# A nanobody against a PemK-like toxin

The surface that this nanobody covers consists of a strand, the loop that follows it and a neighbouring helix, which together present hydrophobic side chains and two arginines. It belongs to the target, a PemK-like, MazF-like toxin of a type II toxin-antitoxin system from Acetobacteraceae. All structures here are predicted, and every outcome is computed from those interfaces rather than measured.

Target sequence: MRAVFEPGTVLHYPYLWHWQDAQGETEGRKDRPVAVAVLFVGRDGQDYVLLLPLTTQKPAEGRQAIEIPATEKPRAALDQNRSQWLMLDEYNLDPVKGSYYLRQSAVTGQFSKAFMQTVLEQFRSLFPQARRVARHP

Starting nanobody: EVQLVESGGGLVQPGGSLRLSCAASGFTFSKYSMSWVRQAPGKGLEWVATISSKGGTTDYVDSVKGRFTISRDNAKKSLYLQMNSLRAEDTAVYYCAKLFSSPDMLESRGQGTLVTVSS

Here is the predicted structure of the unmutated complex.
Amino acid sequence: MRAVFEPGTVLHYPYLWHWQDAQGETEGRKDRPVAVAVLFVGRDGQDYVLLLPLTTQKPAEGRQAIEIPATEKPRAALDQNRSQWLMLDEYNLDPVKGSYYLRQSAVTGQFSKAFMQTVLEQFRSLFPQARRVARHP
Amino acid sequence: EVQLVESGGGLVQPGGSLRLSCAASGFTFSKYSMSWVRQAPGKGLEWVATISSKGGTTDYVDSVKGRFTISRDNAKKSLYLQMNSLRAEDTAVYYCAKLFSSPDMLESRGQGTLVTVSS
């Protein structure tokens, strides 16, 4: 259902990093928090999500990320005592219906609309260069 | 909140013309490529036409080339579809669509306006 996975939804997901995909891996190594950045309808008429990973590891130089504001952490059920970043330079793409990995029961919270507006403004400018990992055949 | 409101649909005879309009609000209209998509009864969504954010590039599904013209007015935050030489197979609900980046990434659409082409 589109309403469950609206932009800003935070959920646990077996995210597949671009470097893992490039080496032929098809399963994420562990579940991690991700945020739904974009919910859209493809030309095939199916709903898809673009998922951005959260990390507690400070991003390396050259990587594009937004540090998650402390005020957003309770909304997203994130550890308030740790710095966390939302990566903007890669994403997983997954269909909403029929996904092996995307689960409604894994939803943990929701970022505010204001924060997501900031995120999406930056992500949209970076999107042409962002590394895509498709989680469907 | 993104809002897209289509209008201009109706009943028309084959060979007739209609002009669809879409009023956009809740986003910076001039920054987004826009599409018209349609859904015939019992069918899936079909992409019809796309126009770039500044209006300089347009593209159409083959079945409407030469008959339909997409246009936009960024000052009025409006999208248009001029439909000429209408055929029965053009019968559908037509939707104005905001794209994230490309025609494959339909982010939002309105409630649609019904176009019926019938004798």

Residues are numbered sequentially along each chain, not by an antibody scheme. In the binder's CDR3 loop, Phe100 lies against target Val38, Phe123, Arg124 and Phe127, Met105 meets target Phe40 and Phe127, and Leu106 pairs its backbone with target Val41. Lys31 and Tyr32 of CDR1 engage target Arg124, while framework Trp47 and CDR3 Asp104 rest against target Arg43. Each mutant is built on and compared with the working design, the best sequence so far.

## The target helix and the adjacent strand

Tyr32Asn + Phe100Tyr ranks far lower than the starting design. The first mutation removes a ring from beside target Arg124, and the second adds a hydroxyl to a ring in largely hydrophobic surroundings. Either could be costly, but the mutant cannot be placed reliably, so its contacts are unknown. Both mutations are discarded.

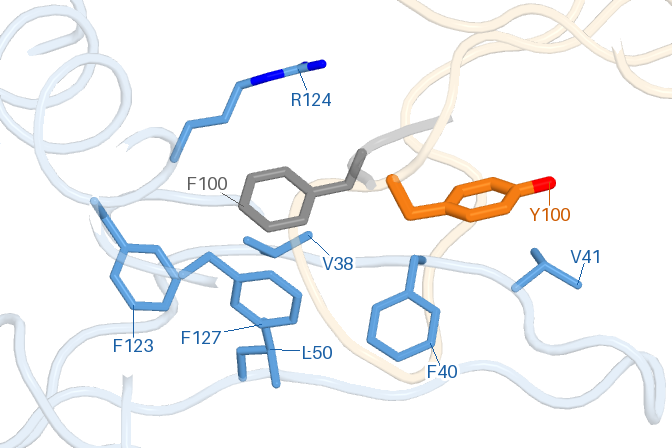
Phe100Tyr, laid onto the earlier pose near target Val38, Phe123, Arg124 and Phe127, with the old side chain gray, the new one orange and target residues blue. Here and below, any dashes link polar atoms that lie close in one sampled model; only those that persist from model to model count as bonds in the text.

Lys31Val is predicted to be beneficial and joins the working design. Valine retains the backbone hydrogen bond to target Arg124 and also rests against that residue. Removing a positive charge near an arginine may help. However, the pose also shifts, bringing binder Glu107 against target Val38, so the gain need not be local.

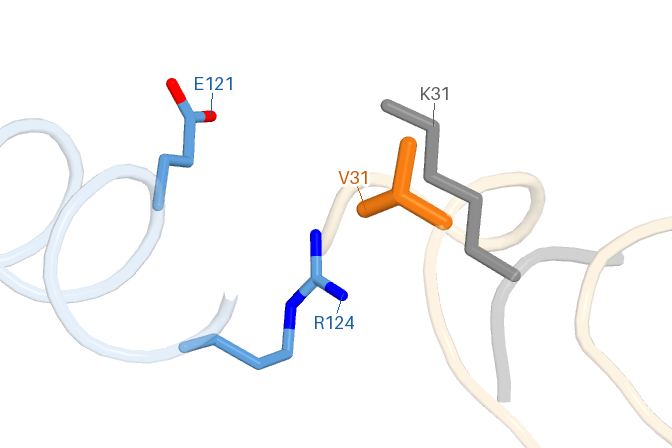
Lys31Val beside target Glu121 and Arg124.

With Ser101Ala + Glu107Ile, computed binding goes up, and both mutations are kept. Alanine contacts target Phe127 as serine does, while position 107 trades target Val38 for Phe40. Each mutation puts a nonpolar side chain against an aromatic ring, which probably makes burial more favourable. Their contributions cannot be separated.

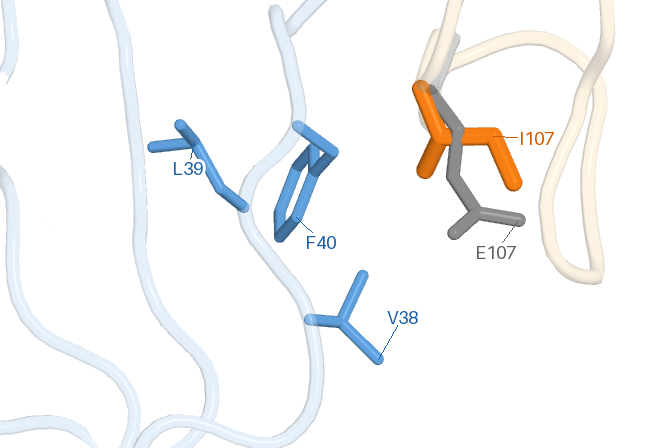
Glu107Ile beside target Val38, Leu39 and Phe40.

The Tyr32Met mutant is expected to be a weaker binder, so tyrosine stays. Methionine still touches target Arg124, but binder Val31 loses its backbone hydrogen bond to that residue. A flat ring may support the arginine and the neighbouring CDR1 backbone better than a flexible chain does.

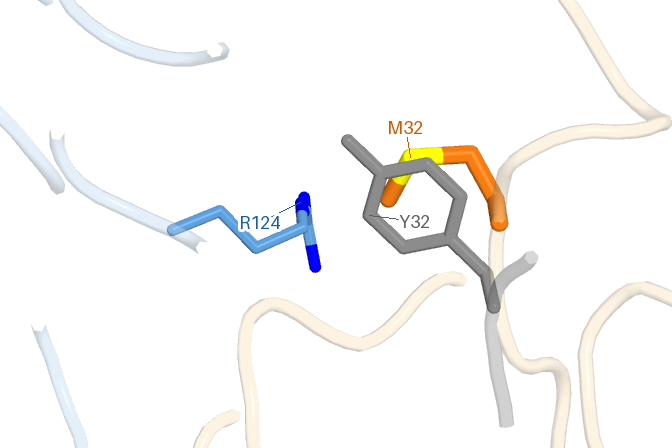
Tyr32Met beside target Arg124.

## The CDR3 contact surface and its margins

Phe100Val + Asp104Gln + Leu106Val is far less likely to bind, by the model, and is dropped. The original residues span the target site, from Phe100 on the helix to Leu106 on the strand and Asp104 on the loop. No dependable pose emerges for the mutant. The smaller valines may leave gaps, and glutamine gives up a negative charge beside target Arg43.

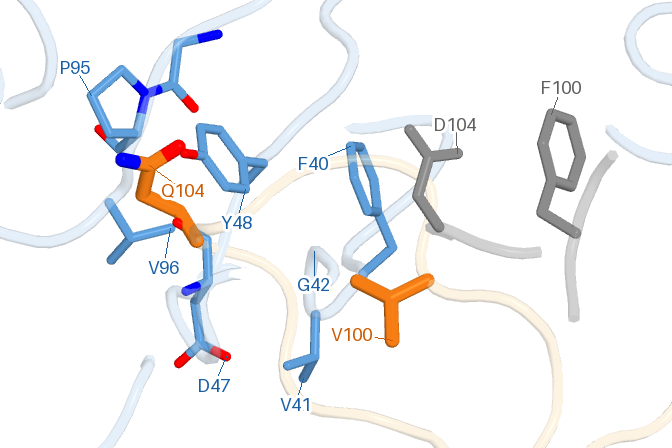
Phe100Val and Asp104Gln, laid onto the earlier pose, with target residues including Phe40, Val41 and Gly42.

Computed binding goes down sharply for Val31Ser + Phe100Trp + Met105Ile, leaving the working design unchanged. Serine preserves the backbone hydrogen bond to target Arg124, and tryptophan has the same partners as Phe100. Met105 reaches target Leu50 in the working design, but isoleucine does not, and binder Ile107 loses target Phe40. A bulkier ring and a shorter, branched side chain may together disturb the fit of CDR3, even though most contacts survive.

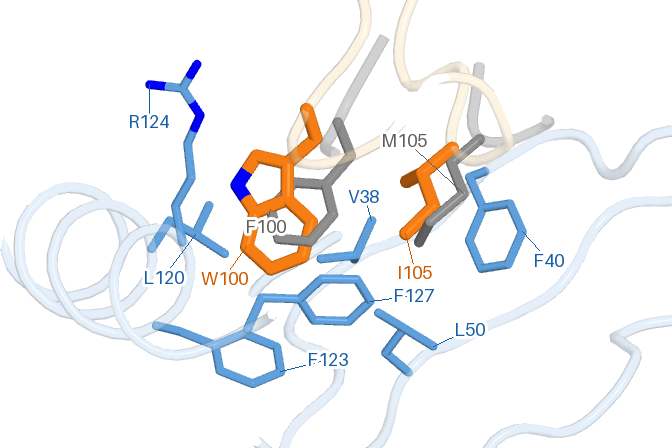
Phe100Trp and Met105Ile among target Val38, Phe40, Leu50, Phe123, Arg124 and Phe127.

Lys54Ser + Ser102Thr is predicted to be neutral and is not carried forward. Neither position, one in CDR2 and one in CDR3, makes a persistent contact with the target before or after mutation, which is consistent with the lack of effect.

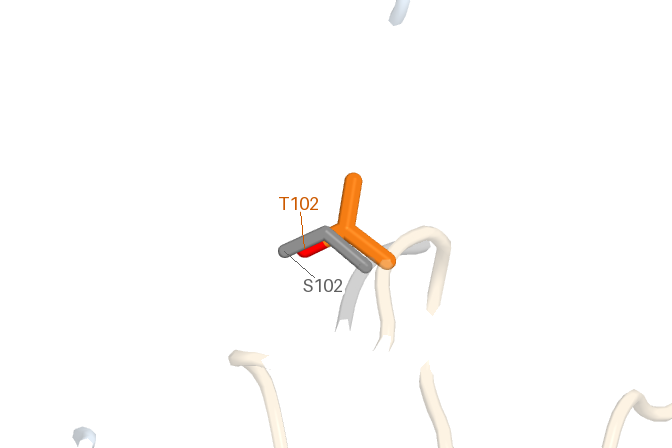
Ser102Thr, with no target residue near enough to be drawn.

The Phe100Pro + Met105Trp + Ile107Tyr mutant ranks far lower and is set aside. In the working design, these positions cover the target's hydrophobic patch, including Val38, Phe40, Leu50 and Phe127. The model finds no convincing placement for the mutant. Proline removes an aromatic ring and constrains the backbone, while the two larger side chains may crowd target Phe40.

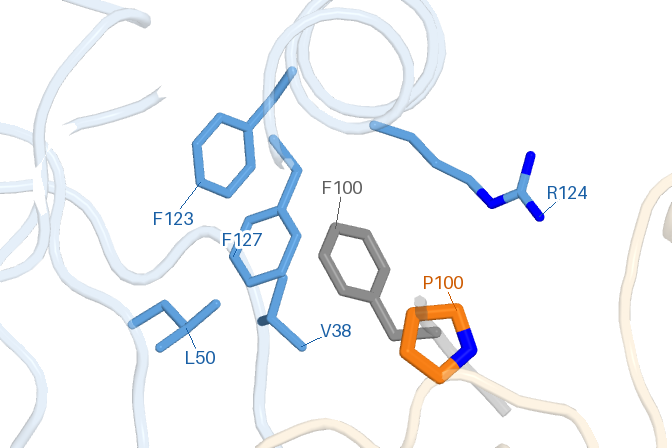
Phe100Pro, laid onto the earlier pose near target Val38, Leu50, Phe123, Arg124 and Phe127.

Phe100Tyr + Pro103Tyr + Met105Val is predicted to be strongly deleterious and is not adopted. Binder Pro103 only grazes target Arg43, whereas Phe100 and Met105 both lie against target Phe127 and other nonpolar residues. With the mutant's pose uncertain, a buried hydroxyl, lost loop rigidity and a shorter reach at position 105 all remain possible causes.

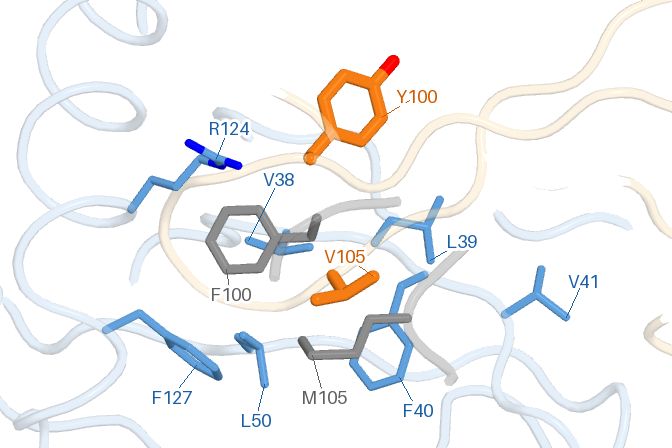
Phe100Tyr and Met105Val, laid onto the earlier pose near target Val38, Phe40, Leu50, Arg124 and Phe127.

Ser33Tyr + Ser53Gly + Lys54Ser ranks higher and becomes the working design. None of these positions contacts the target consistently, before or after. Elsewhere, binder Val31 regains a contact with the side of target Arg124 that had lapsed, and the backbone of binder Pro103 gains a hydrogen bond to target Arg43. The benefit therefore seems indirect, perhaps acting through loop shape. Lys54Ser also occurs in the earlier neutral pair, which hints at the other two mutations without isolating either.

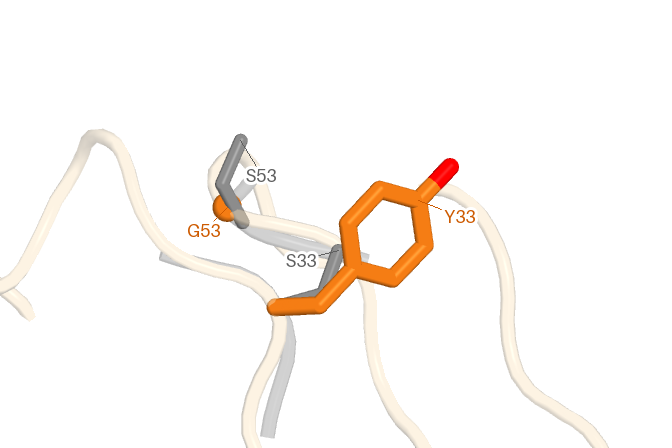
Ser33Tyr and Ser53Gly, with no target residue near enough to be drawn.

The Phe100Val + Met105Trp mutant is expected to be a much weaker binder and is discarded. The original side chains share target Phe127 and between them reach Val38, Phe40, Leu50, Phe123 and Arg124. Their replacements yield no reliable pose, suggesting that extra bulk at position 105 does not make up for a smaller residue at 100.

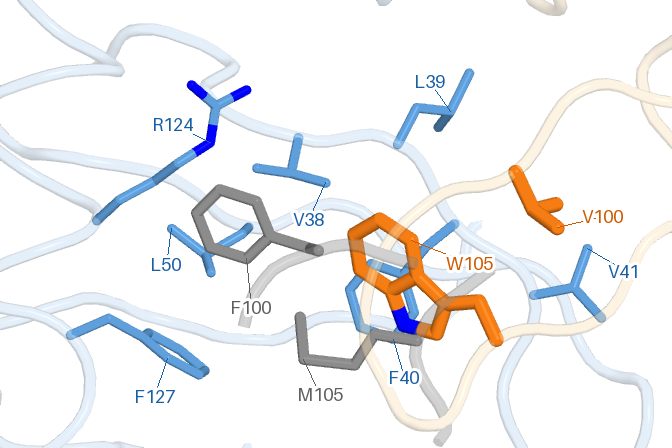
Met105Trp and Phe100Val with target Val38, Phe40, Leu50, Arg124 and Phe127.

## The arginines and the strand edge

Tyr32Gln + Phe100Tyr ranks far lower and is not kept. Tyr100 forms hydrogen bonds to the backbone of target Leu120 and Arg124 and touches Leu120, but it leaves Phe127. Gln32 fails to maintain the tyrosine's contact with target Arg124. Binder Val31 also stops resting on that arginine, and Trp47 and Pro103 lose their contacts with target Arg43. The new hydrogen bonds apparently do not repay these scattered losses.

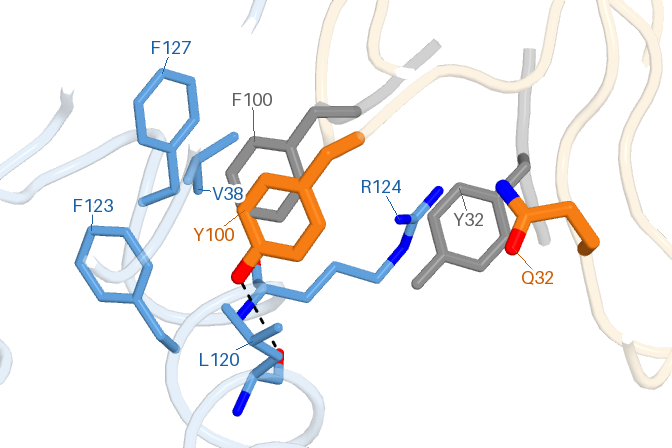
Phe100Tyr and Tyr32Gln near target Val38, Leu120, Phe123, Arg124 and Phe127.

With Leu106Ile, computed binding goes down, so leucine is retained. The backbone hydrogen bond to target Val41 survives, but the side chain no longer nestles against that valine. Binder Val31 loses its contact with target Arg124, and Pro103 its hydrogen bond to target Arg43. Since the two side chains are isomers, the likely cause is shape: isoleucine branches closer to the backbone.

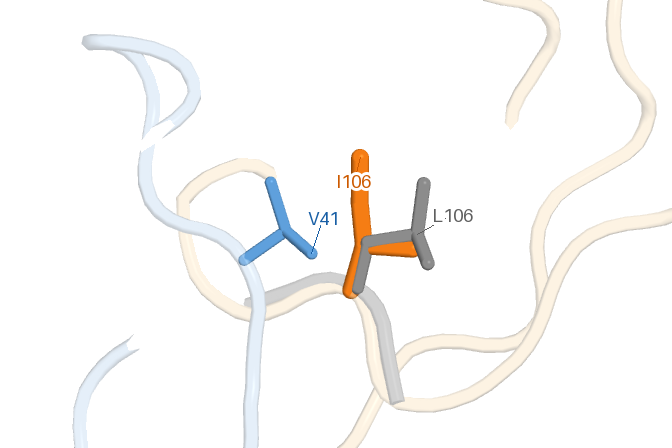
Leu106Ile beside target Val41.

Val31Ser ranks about the same, and the working design keeps valine. A backbone hydrogen bond to target Arg124 replaces valine's packing against it, apparently an even exchange. This suggests that the earlier drop with Val31Ser + Phe100Trp + Met105Ile comes mainly from CDR3, although the background sequences differ.

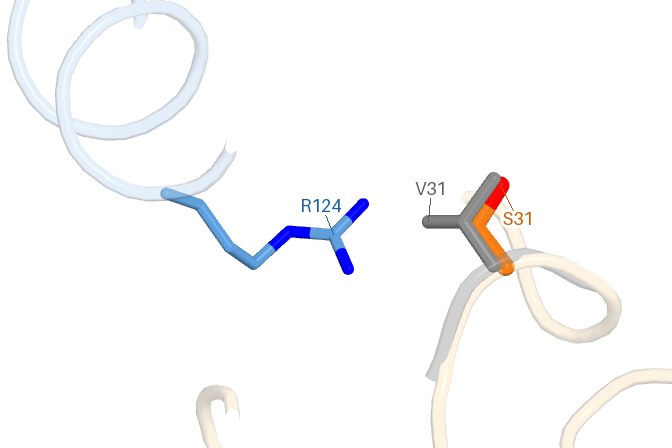
Val31Ser beside target Arg124.

By the model, Tyr32Asn + Asp104Tyr + Ile107Val is much less likely to bind, and it is dropped. In the working design, Asp104 forms a salt bridge with target Arg43. Tyr104 touches and hydrogen-bonds to that arginine and pairs its backbone with target Val41, but it has no charge. The pose shifts, bringing binder Val107 and Phe100 against target Leu120. Position 107 leaves target Phe40, positions 31 and 32 stop packing against target Arg124, Met105 loses target Leu50, and Pro103 loses its hydrogen bond. The cost cannot be assigned to one mutation.

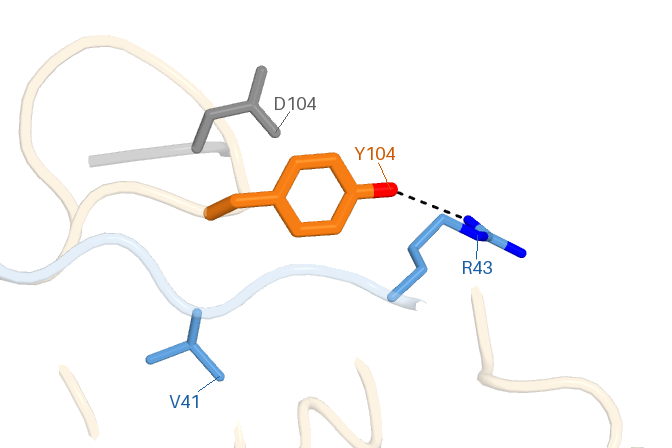
Asp104Tyr near target Val41 and Arg43, with the old binder laid onto the new pose.

## The whole interface

The best design overall is Lys31Val + Ser33Tyr + Ser53Gly + Lys54Ser + Ser101Ala + Glu107Ile. It ranks far higher than the starting nanobody, and its interface is predicted with confidence.

Final sequence: EVQLVESGGGLVQPGGSLRLSCAASGFTFSVYYMSWVRQAPGKGLEWVATISGSGGTTDYVDSVKGRFTISRDNAKKSLYLQMNSLRAEDTAVYYCAKLFASPDMLISRGQGTLVTVSS

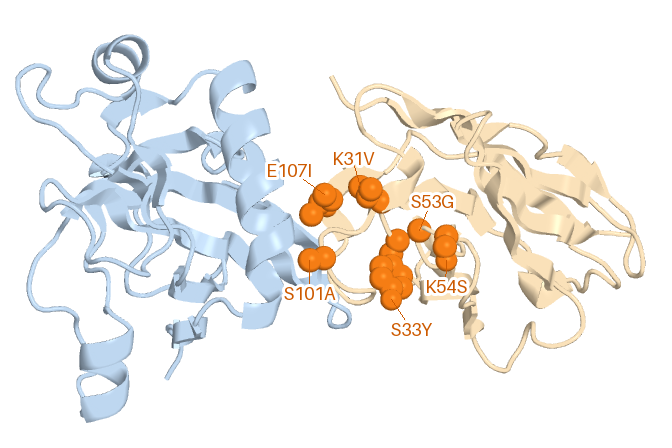
The final complex, with the target pale blue, the binder pale orange and side chains that differ from the start as orange spheres.

The predictions favor a closely fitted hydrophobic CDR3. Binder Phe100 covers target Val38, Phe123, Arg124 and Phe127, while the long, unbranched Met105 reaches target Phe40, Leu50 and Phe127. Every mutant that replaces Phe100 ranks far lower, although each carries other mutations, and Met105 is only ever changed together with it. Leucine is preferred to isoleucine at 106, against target Val41, and the nonpolar pair Ala101 and Ile107 suits target Phe127 and Phe40.

Around this centre, the predictions favor an aromatic Tyr32 against target Arg124, with either valine or serine at 31. Target Arg43 is met by binder Trp47, the Pro103 backbone and an acidic Asp104, none tested alone. Positions 33, 53 and 54 can help as a group without steady target contact. The changes to avoid are those that resize or add polarity to the hydrophobic centre, remove the ring at 32, or trade established packing and a salt bridge for new hydrogen bonds.